The target is a phage protein from Morganellaceae, possibly a single domain of it.

Target sequence: MNMTQKTPWNPCQKAIQRVKDPLPIPTECHYCNGDVTIAHHENVFGKAYSKWPWLYICTECRAYVGMHPFTDIPLGTLADKATRNARMSGHRHFEEMRDKIGFERTDAYKFLAKRLGINFRKCHFGWFDIDTCYRAKEICENMIIKRGSNYE

Starting minibinder: MVEEIEKLIHDLIDRILANPELKKLAERYANIDDDDEESEYIMKVLKNKYGDEFEKFAKGNSLELVKTDDEFQVADHLFEVFLFYLDERVNQ

The predicted pose of the binder on its target:
Amino acid sequence: MNMTQKTPWNPCQKAIQRVKDPLPIPTECHYCNGDVTIAHHENVFGKAYSKWPWLYICTECRAYVGMHPFTDIPLGTLADKATRNARMSGHRHFEEMRDKIGFERTDAYKFLAKRLGINFRKCHFGWFDIDTCYRAKEICENMIIKRGSNYE
Amino acid sequence: MVEEIEKLIHDLIDRILANPELKKLAERYANIDDDDEESEYIMKVLKNKYGDEFEKFAKGNSLELVKTDDEFQVADHLFEVFLFYLDERVNQ
């Protein structure tokens, strides 16, 4: 195997510079205080699913998160399976709300951030804990119901 | 899946480099070394022009991509991969 071009230990500096508001590299798992290490998709999933198949993963509870391509910057916070499922579900409801209401993407995130009571720049599903994911889903569902059919 | 992503991105770059106006835009982007307004503008132009192709690919492959639990970020992930390869191919 020839990984001499780019790895998380030899990342692309230009790619790093493009990431806005980078999250810190996780060194300790916030679920169990276990050590966090870098793992390849092949070692976790049995094959690579992207051109940047690298994860931060807790060695004890196996919570994980991917990296921005060609960088060592995490895509979000470490997540267990329940949180990953909640992030996906919340985001699908957010996209459904955007489509049904007609929000432009930035406006939709501003709306969600206000209802969550958080800074717009921190309103990323990959940064949400499971409770925030559930709140985001409920906010989007309620907005769809208000606009759904005979709302007055 | 990795091979399909690579093909998607390089086919797109081939089209960009075959268009004189887009080639100049790509070359200008590749030669910007810092975080300035021009770099952000060019990234926005490219994302507006080609972002739908990344979204379509992500939707068409969602069942496989869900295995990594990064589905909701796939289109942005592909765009970042595209930018890396665009920079490489322009600076060869």
């Amino acid at each position: 195997m020839n990984m001499t071009q780019k790895t998380p230990w030899n990342p692309c500096q230009k790619a790093i510079q493009r990431v806005k508001d980078p999250l810190p590299i996780p060194t300790e798992c916030h679920y169990c205080n276990g050590d966090v290490t870098i793992a390849h998709h092949e070692n976790v999933f049995g094959k690579a699913y992207s051109k940047w198949p690298w994860l931060y993963i807790c060695t004890e509870c196996r919570a994980y998160v991917g990296m921005h391509p060609f960088t060592d910057i995490p895509l979000g916070t470490l997540a267990d399976k329940a949180t990953r499922n909640a992030r996906m579900s919340g985001h699908r409801h957010f996209e459904e709300m955007r489509d049904k209401i007609g929000f432009e993407r930035t406006d939709a995130y501003k709306f969600l951030a206000k209802r969550l009571g958080i800074n717009f720049r921190k309103c990323h599903f990959g940064w949400f804990d499971i409770d925030t994911c559930y709140r985001a889903k409920e906010i989007c569902e309620n907005m769809i119901i208000k606009r759904g059919s005979n709302y007055e | 899946m990795v091979e399909e992503i690579e093909k998607l991105i390089h086919d797109l770059i081939d089209r960009i480099l075959a268009n004189p106006e887009l080639k100049k835009l790509a070359e200008r982007y590749a030669n910007i070394d810092d975080d300035d307004e021009e770099s952000e503008y060019i990234m926005k132009v490219l994302k507006n022009k080609y972002g739908d192709e990344f979204e379509k690919f992500a939707k068409g492959n969602s069942l496989e991509l869900v295995k990594t639990d990064d589905e909701f970020q796939v289109a942005d992930h592909l765009f970042e991969v595209f930018l890396f390869y665009l920079d490489e191919r322009v600076n060869q």

Every structure and binding outcome here is a computed prediction, with no experiment behind it.

## Design 1

Is predicted binding up, down or flat after A30E/E80Q?

Result: Down, so the starting binder remains the incumbent, the best design so far. In helix 2, E30 trades a backbone hydrogen bond to target K14 for a salt bridge. In helix 6, Q80 still touches target P69 but loses the hydrogen bond to target H68. Salt bridges to target K20 and R105 also disappear, and neither change can be blamed alone.

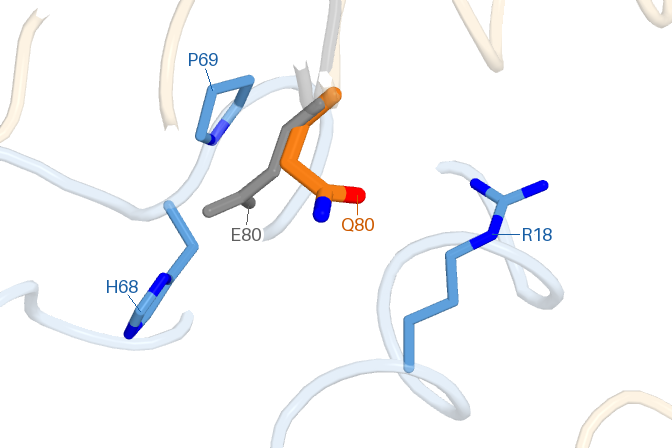
E80Q near target R18, H68 and P69, with the old side chain gray, the new one orange and target residues blue. Each close-up shows one of several predicted models, with close polar atoms joined by dashes; a bond that most other predictions lack is treated as absent in the text.

## Design 2

Is E55Q/F57H predicted to be a stronger binder, a weaker binder or no different?

Result: A weaker binder. Neither helix 4 position holds a steady target contact, before or after. Binder D76 loses its salt bridge to target R105, but the contacts do not clearly explain the decline.

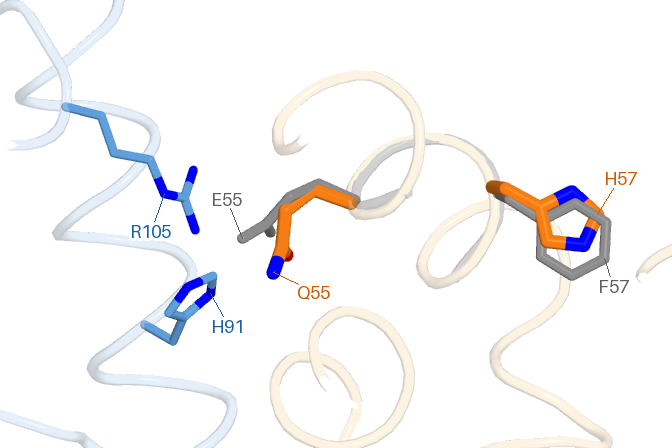
E55Q/F57H with target H91 and R105, the old binder laid onto the new pose.

## Design 3

Does K47P/E71D/Y85F improve predicted binding?

Result: No, it is far worse. The variant cannot be placed reliably on the target, so only the old contacts offer clues. Loop residue E71 paired with target R92, and Y85 in helix 6 hydrogen-bonded to target K51, which phenylalanine's side chain cannot do. Proline may also disrupt binder helix 3.

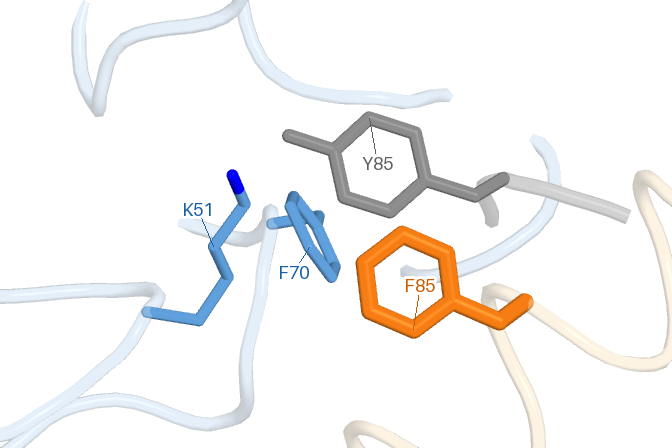
Y85F with target K51 and F70.

## Design 4

Should V2I/D87E bind more or less avidly than the incumbent?

Result: About equally avidly in the model, and the incumbent stays. In helix 1, I2 touches only target S50, where valine also reached A48 and K51. In helix 6, the longer E87 keeps the salt bridge to target K14 and adds one to R18. Gain and loss may cancel.

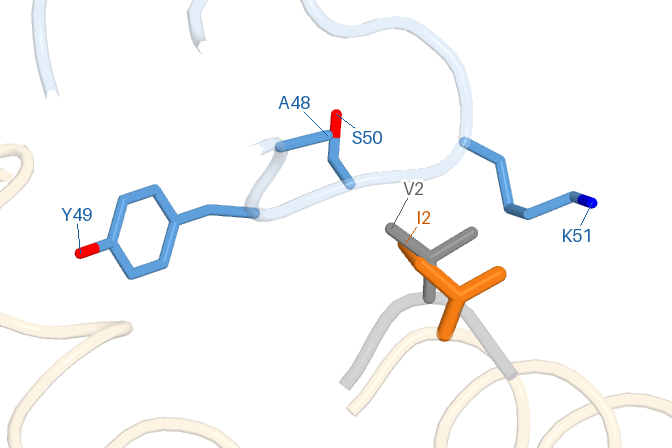
V2I beside target A48, Y49, S50 and K51.

## Design 5

Should V66I/L83N bind worse than the incumbent?

Result: Yes, it is predicted to bind worse. In helix 5, V66 rested against target M88, a contact isoleucine loses. In helix 6, N83 still meets target R18, but a polar amide probably suits the arginine's hydrocarbon stem less well than leucine does.

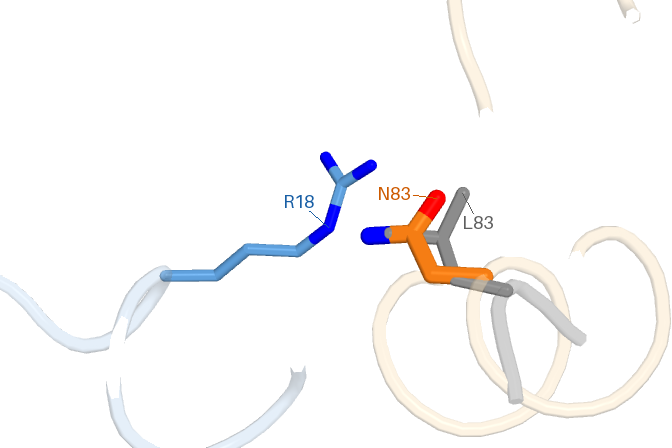
L83N beside target R18.

## Design 6

How does N19D/E40A/Q73E compare with the incumbent in predicted affinity?

Result: It far outperforms the incumbent and replaces it, carrying all three changes forward. Loop residue Q73 merely leaned on target L75, whereas E73 forms a salt bridge with target R105 and a hydrogen bond with Y109. A carboxylate suits this pair of donors, and neighboring binder F72 gains a backbone hydrogen bond to target H91.

A40, in helix 3, gives up a salt bridge to target K20, and loop position 19 has no steady contact either way. Q73E is the likeliest contributor, though it is not tested alone.

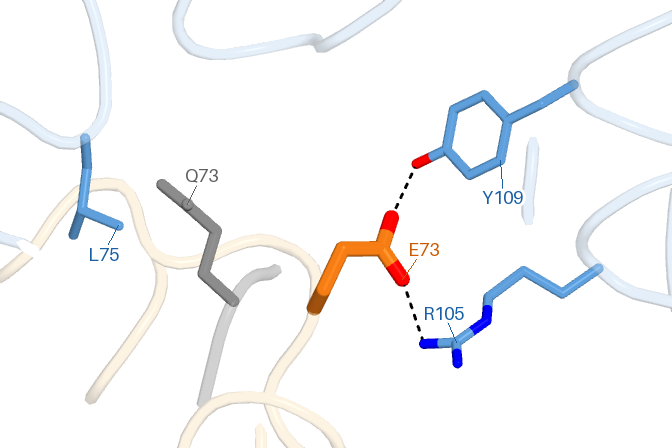
Q73E among target L75, R105 and Y109.

## Design 7

After E6T/F72W/D76S, is predicted binding up, down or flat?

Result: Sharply down. In helix 1, T6 replaces a salt bridge to target K51 with a hydrogen bond. The bulkier W72 stays against target R87, M88, H91 and F125 but loses G126 and the backbone bond to H91. S76, in helix 6, drops the salt bridge to target R105. Losing acids that face basic residues plausibly contributes.

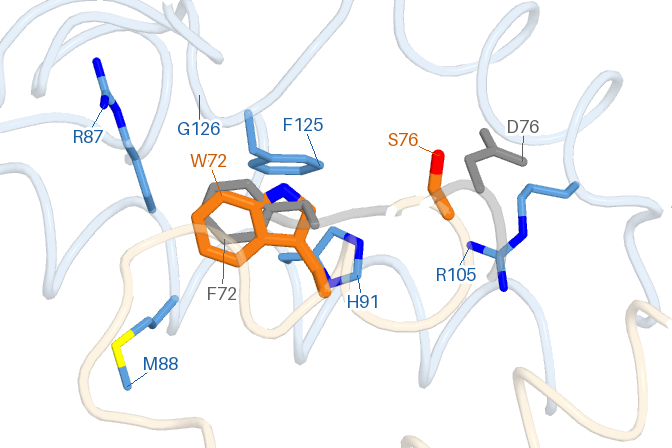
F72W/D76S with target R87, M88, H91, R105, F125 and G126.

## Design 8

Does E64A/D69Y sort as a stronger, weaker or unchanged binder?

Result: A much weaker binder, by prediction. Both changes lie in helix 5. A64 only grazes target Y49, which glutamate lay against. In the incumbent, D69 hydrogen-bonds to target H41 and pairs backbone to backbone with G66. Y69 loses both bonds and instead reaches target S50, W52 and L75, suggesting that the ring is too large for the original arrangement.

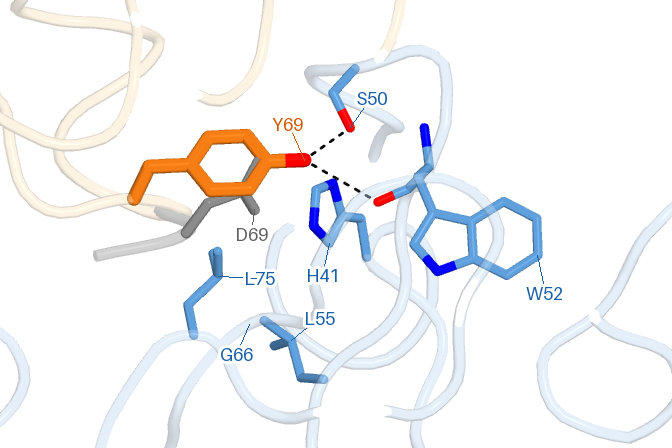
D69Y among target H41, S50, W52, L55, G66 and L75.

## Design 9

Does E73N/F84N/E88K make the binder bind better?

Result: No, predicted binding is far worse, and no trustworthy bound arrangement emerges. N73 lacks the charge that paired with target R105. In helix 6, N84 removes a ring that nestled against target K6, C12 and F70, while E88 had only brushed target T4. The first two losses seem the likelier causes.

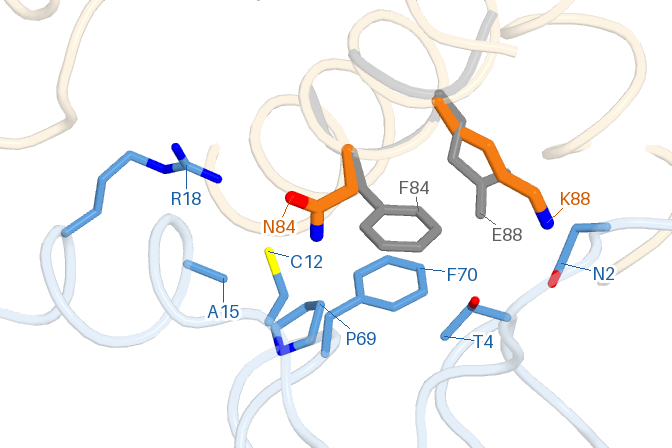
F84N/E88K laid onto the earlier design's pose, with target residues including T4, C12 and F70.

## Design 10

Is L83F/F84L expected to bind more or less avidly than the incumbent?

Result: Far less avidly. Swapping these helix 6 neighbors preserves composition, yet the binder shifts on the target. F83 loses leucine's contact with target R18. L84 keeps target F70 but exchanges K6 and C12 for M3 and A15. Shape appears to matter here as well as hydrophobicity.

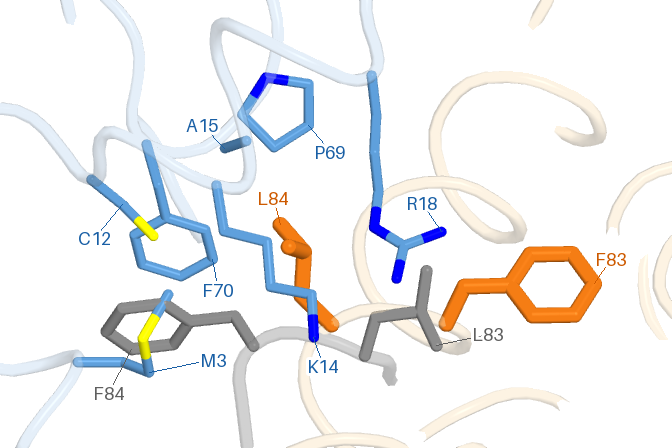
L83F/F84L with target residues including M3, C12, A15, R18 and F70.

## Design 11

Should D69E/E73L fall behind the incumbent?

Result: Yes, far behind in predicted binding. E69 keeps the charge but loses the bonds to target H41 and G66, so its extra length is suspect. L73 rests on target L75 and cannot form glutamate's polar bonds with R105 and Y109. The binder also shifts position.

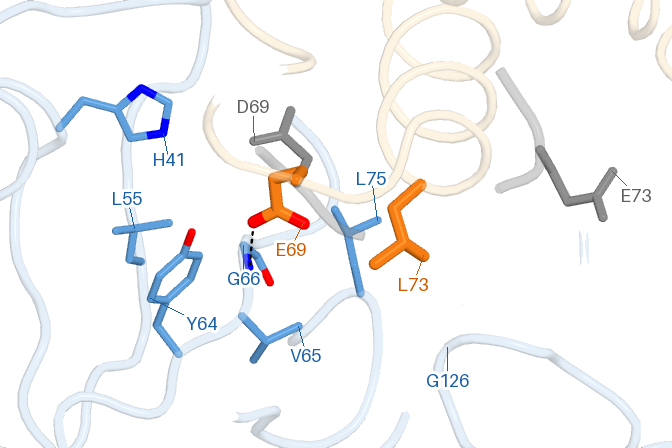
D69E/E73L with target residues including H41, Y64, G66 and L75.

## Design 12

How does the predicted affinity of E6L/E64D/D76S compare with the incumbent's?

Result: It falls far short. L6 still touches target K51 and D64 still touches Y49, but the salt bridges from binder positions 6 and 76 are gone, as is that from binder E80 to target R18. Design 7 loses the same bridges, which suggests they matter collectively.

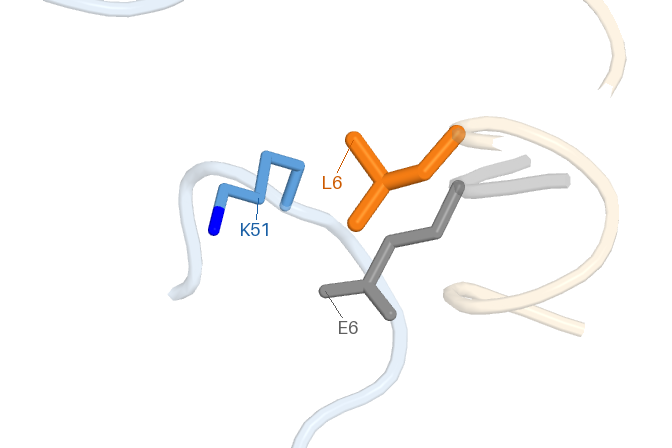
E6L beside target K51.

## Design 13

Up, down or flat: where does D69E/E73Q/E80R take predicted binding?

Result: Down. E69 again loses target H41 and G66. Q73, similar in size to glutamate but neutral, lets go of target R105 and Y109. R80 hydrogen-bonds to the backbone of target R18 but puts a like charge where a salt bridge stood. Any of these could contribute.

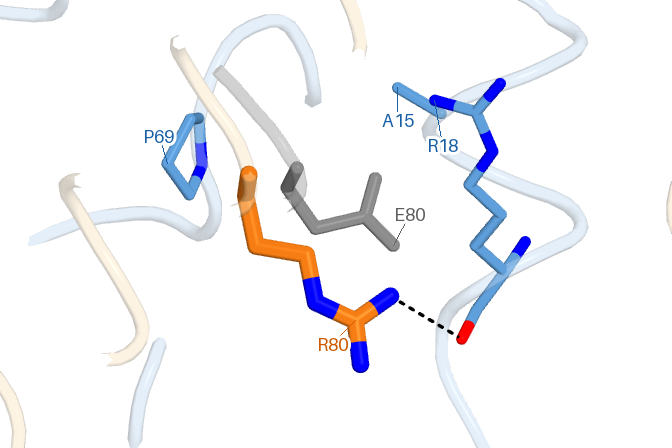
E80R near target A15, R18 and P69.

## Design 14

Stronger, weaker or unchanged: how is K67D/E73W/H77M predicted to bind?

Result: Much weaker. The binder settles differently, with D67 in helix 5 leaving target M88 for a salt bridge with K81 and a backbone bond to Y64. M77 in helix 6 keeps target P69 and adds L75. W73 meets target H124 instead of R105 and Y109, a loss the new contacts apparently cannot repay.

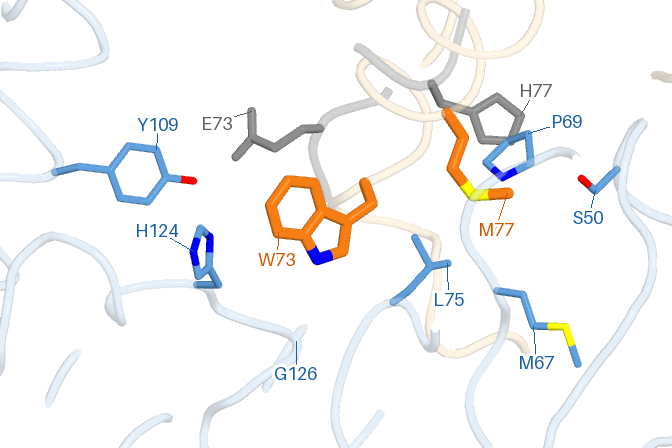
E73W/H77M with target residues including P69, L75, Y109 and H124.

## Design 15

Does Y50L/D87E raise predicted binding?

Result: Yes, binding goes up, and this becomes the incumbent with both changes kept. Position 50 in helix 3 has no steady target contact with either residue, and E87 preserves the salt bridge to target K14. Binder D35 newly engages target Q17, while binder L83 loses target R18. The contacts leave the gain largely unexplained, and since D87E also appears in the neutral design 4, it cannot take sole credit.

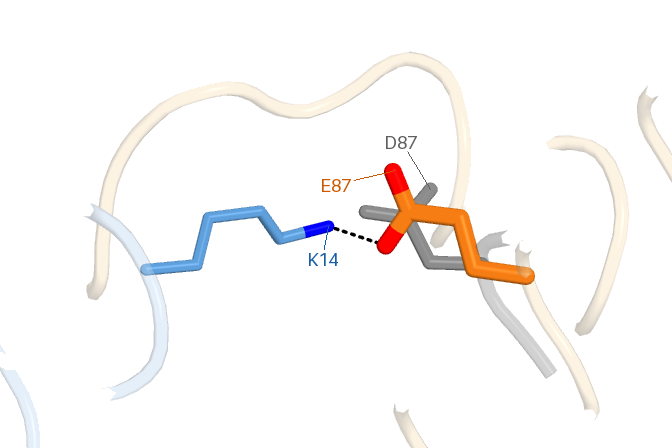
D87E beside target K14.

## Design 16

Should V2I/L65I/V81F bind more or less avidly than the incumbent?

Result: Less avidly, the model predicts. I2 keeps valine's contacts with target A48, Y49 and S50. In helix 5, I65 loses leucine's contact with target S50, perhaps because it branches closer to the backbone. In helix 6, F81 adds target W52 and P69 to K51 and F70, yet the broader contact does not rescue the design.

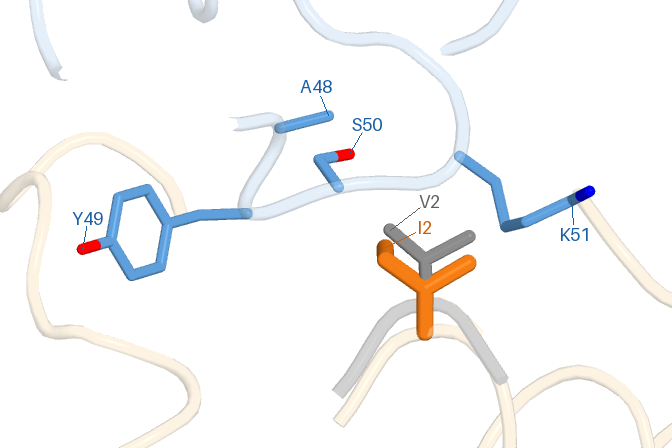
V2I with target A48, Y49, S50 and K51.

## Design 17

Is D69S/F72N expected to bind worse than the incumbent?

Result: Yes, worse. The small S69 preserves the hydrogen bonds to target H41 and G66. N72 retains only target H91, surrendering the ring's contacts with R87, F125 and G126. That makes F72N the likelier cause, although losing the charge at position 69 may also count.

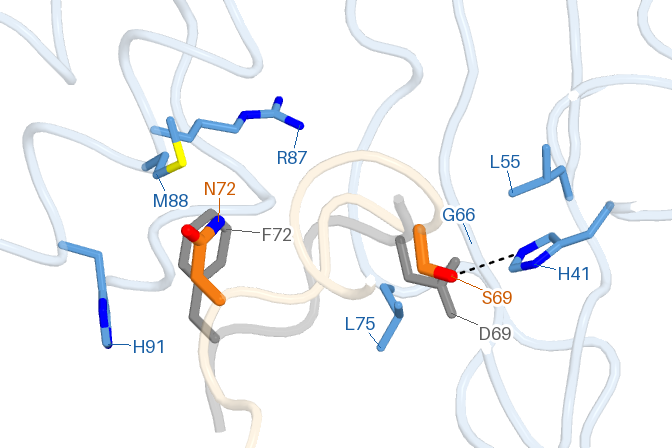
D69S/F72N with target residues including H41, G66, R87 and H91.

## What the predictions favor

The best overall is design 15, which carries N19D/E40A/Y50L/Q73E/D87E and is predicted to bind far better than the start, with a confidently modelled interface.

Final sequence: MVEEIEKLIHDLIDRILADPELKKLAERYANIDDDDEESAYIMKVLKNKLGDEFEKFAKGNSLELVKTDDEFEVADHLFEVFLFYLEERVNQ

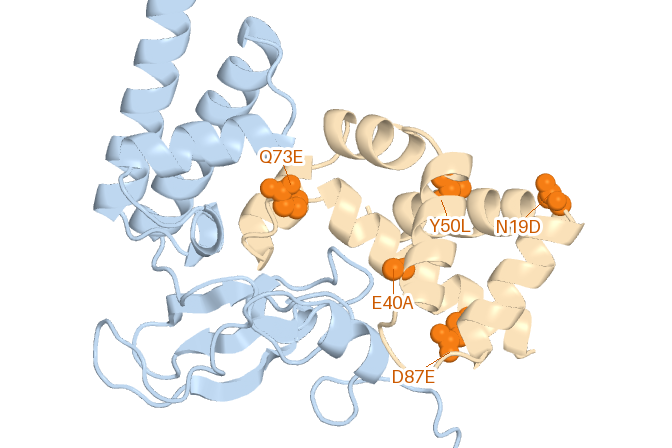
The final complex, with the target pale blue, the binder pale orange and side chains that differ from the start as orange spheres.

The predictions favor acidic binder residues facing the target's basic ones. The clearest case is E73 against target R105 and Y109, since every design that replaces it does worse. Binder E6, E80 and E87 pair with target K51, R18 and K14, respectively. Binder position 69 appears to need a short polar side chain that bonds to target H41 and lets the backbone meet G66.

Phenylalanine is favored at binder position 72, against target R87, H91, F125 and G126, and at 84, against target K6 and F70. Binder L65 and V66 supply smaller contacts with target S50 and M88.

The predictions argue against neutralizing those acids or binder D76, lengthening position 69, or replacing either phenylalanine. Because the changes always come in groups, each of these preferences is an inference.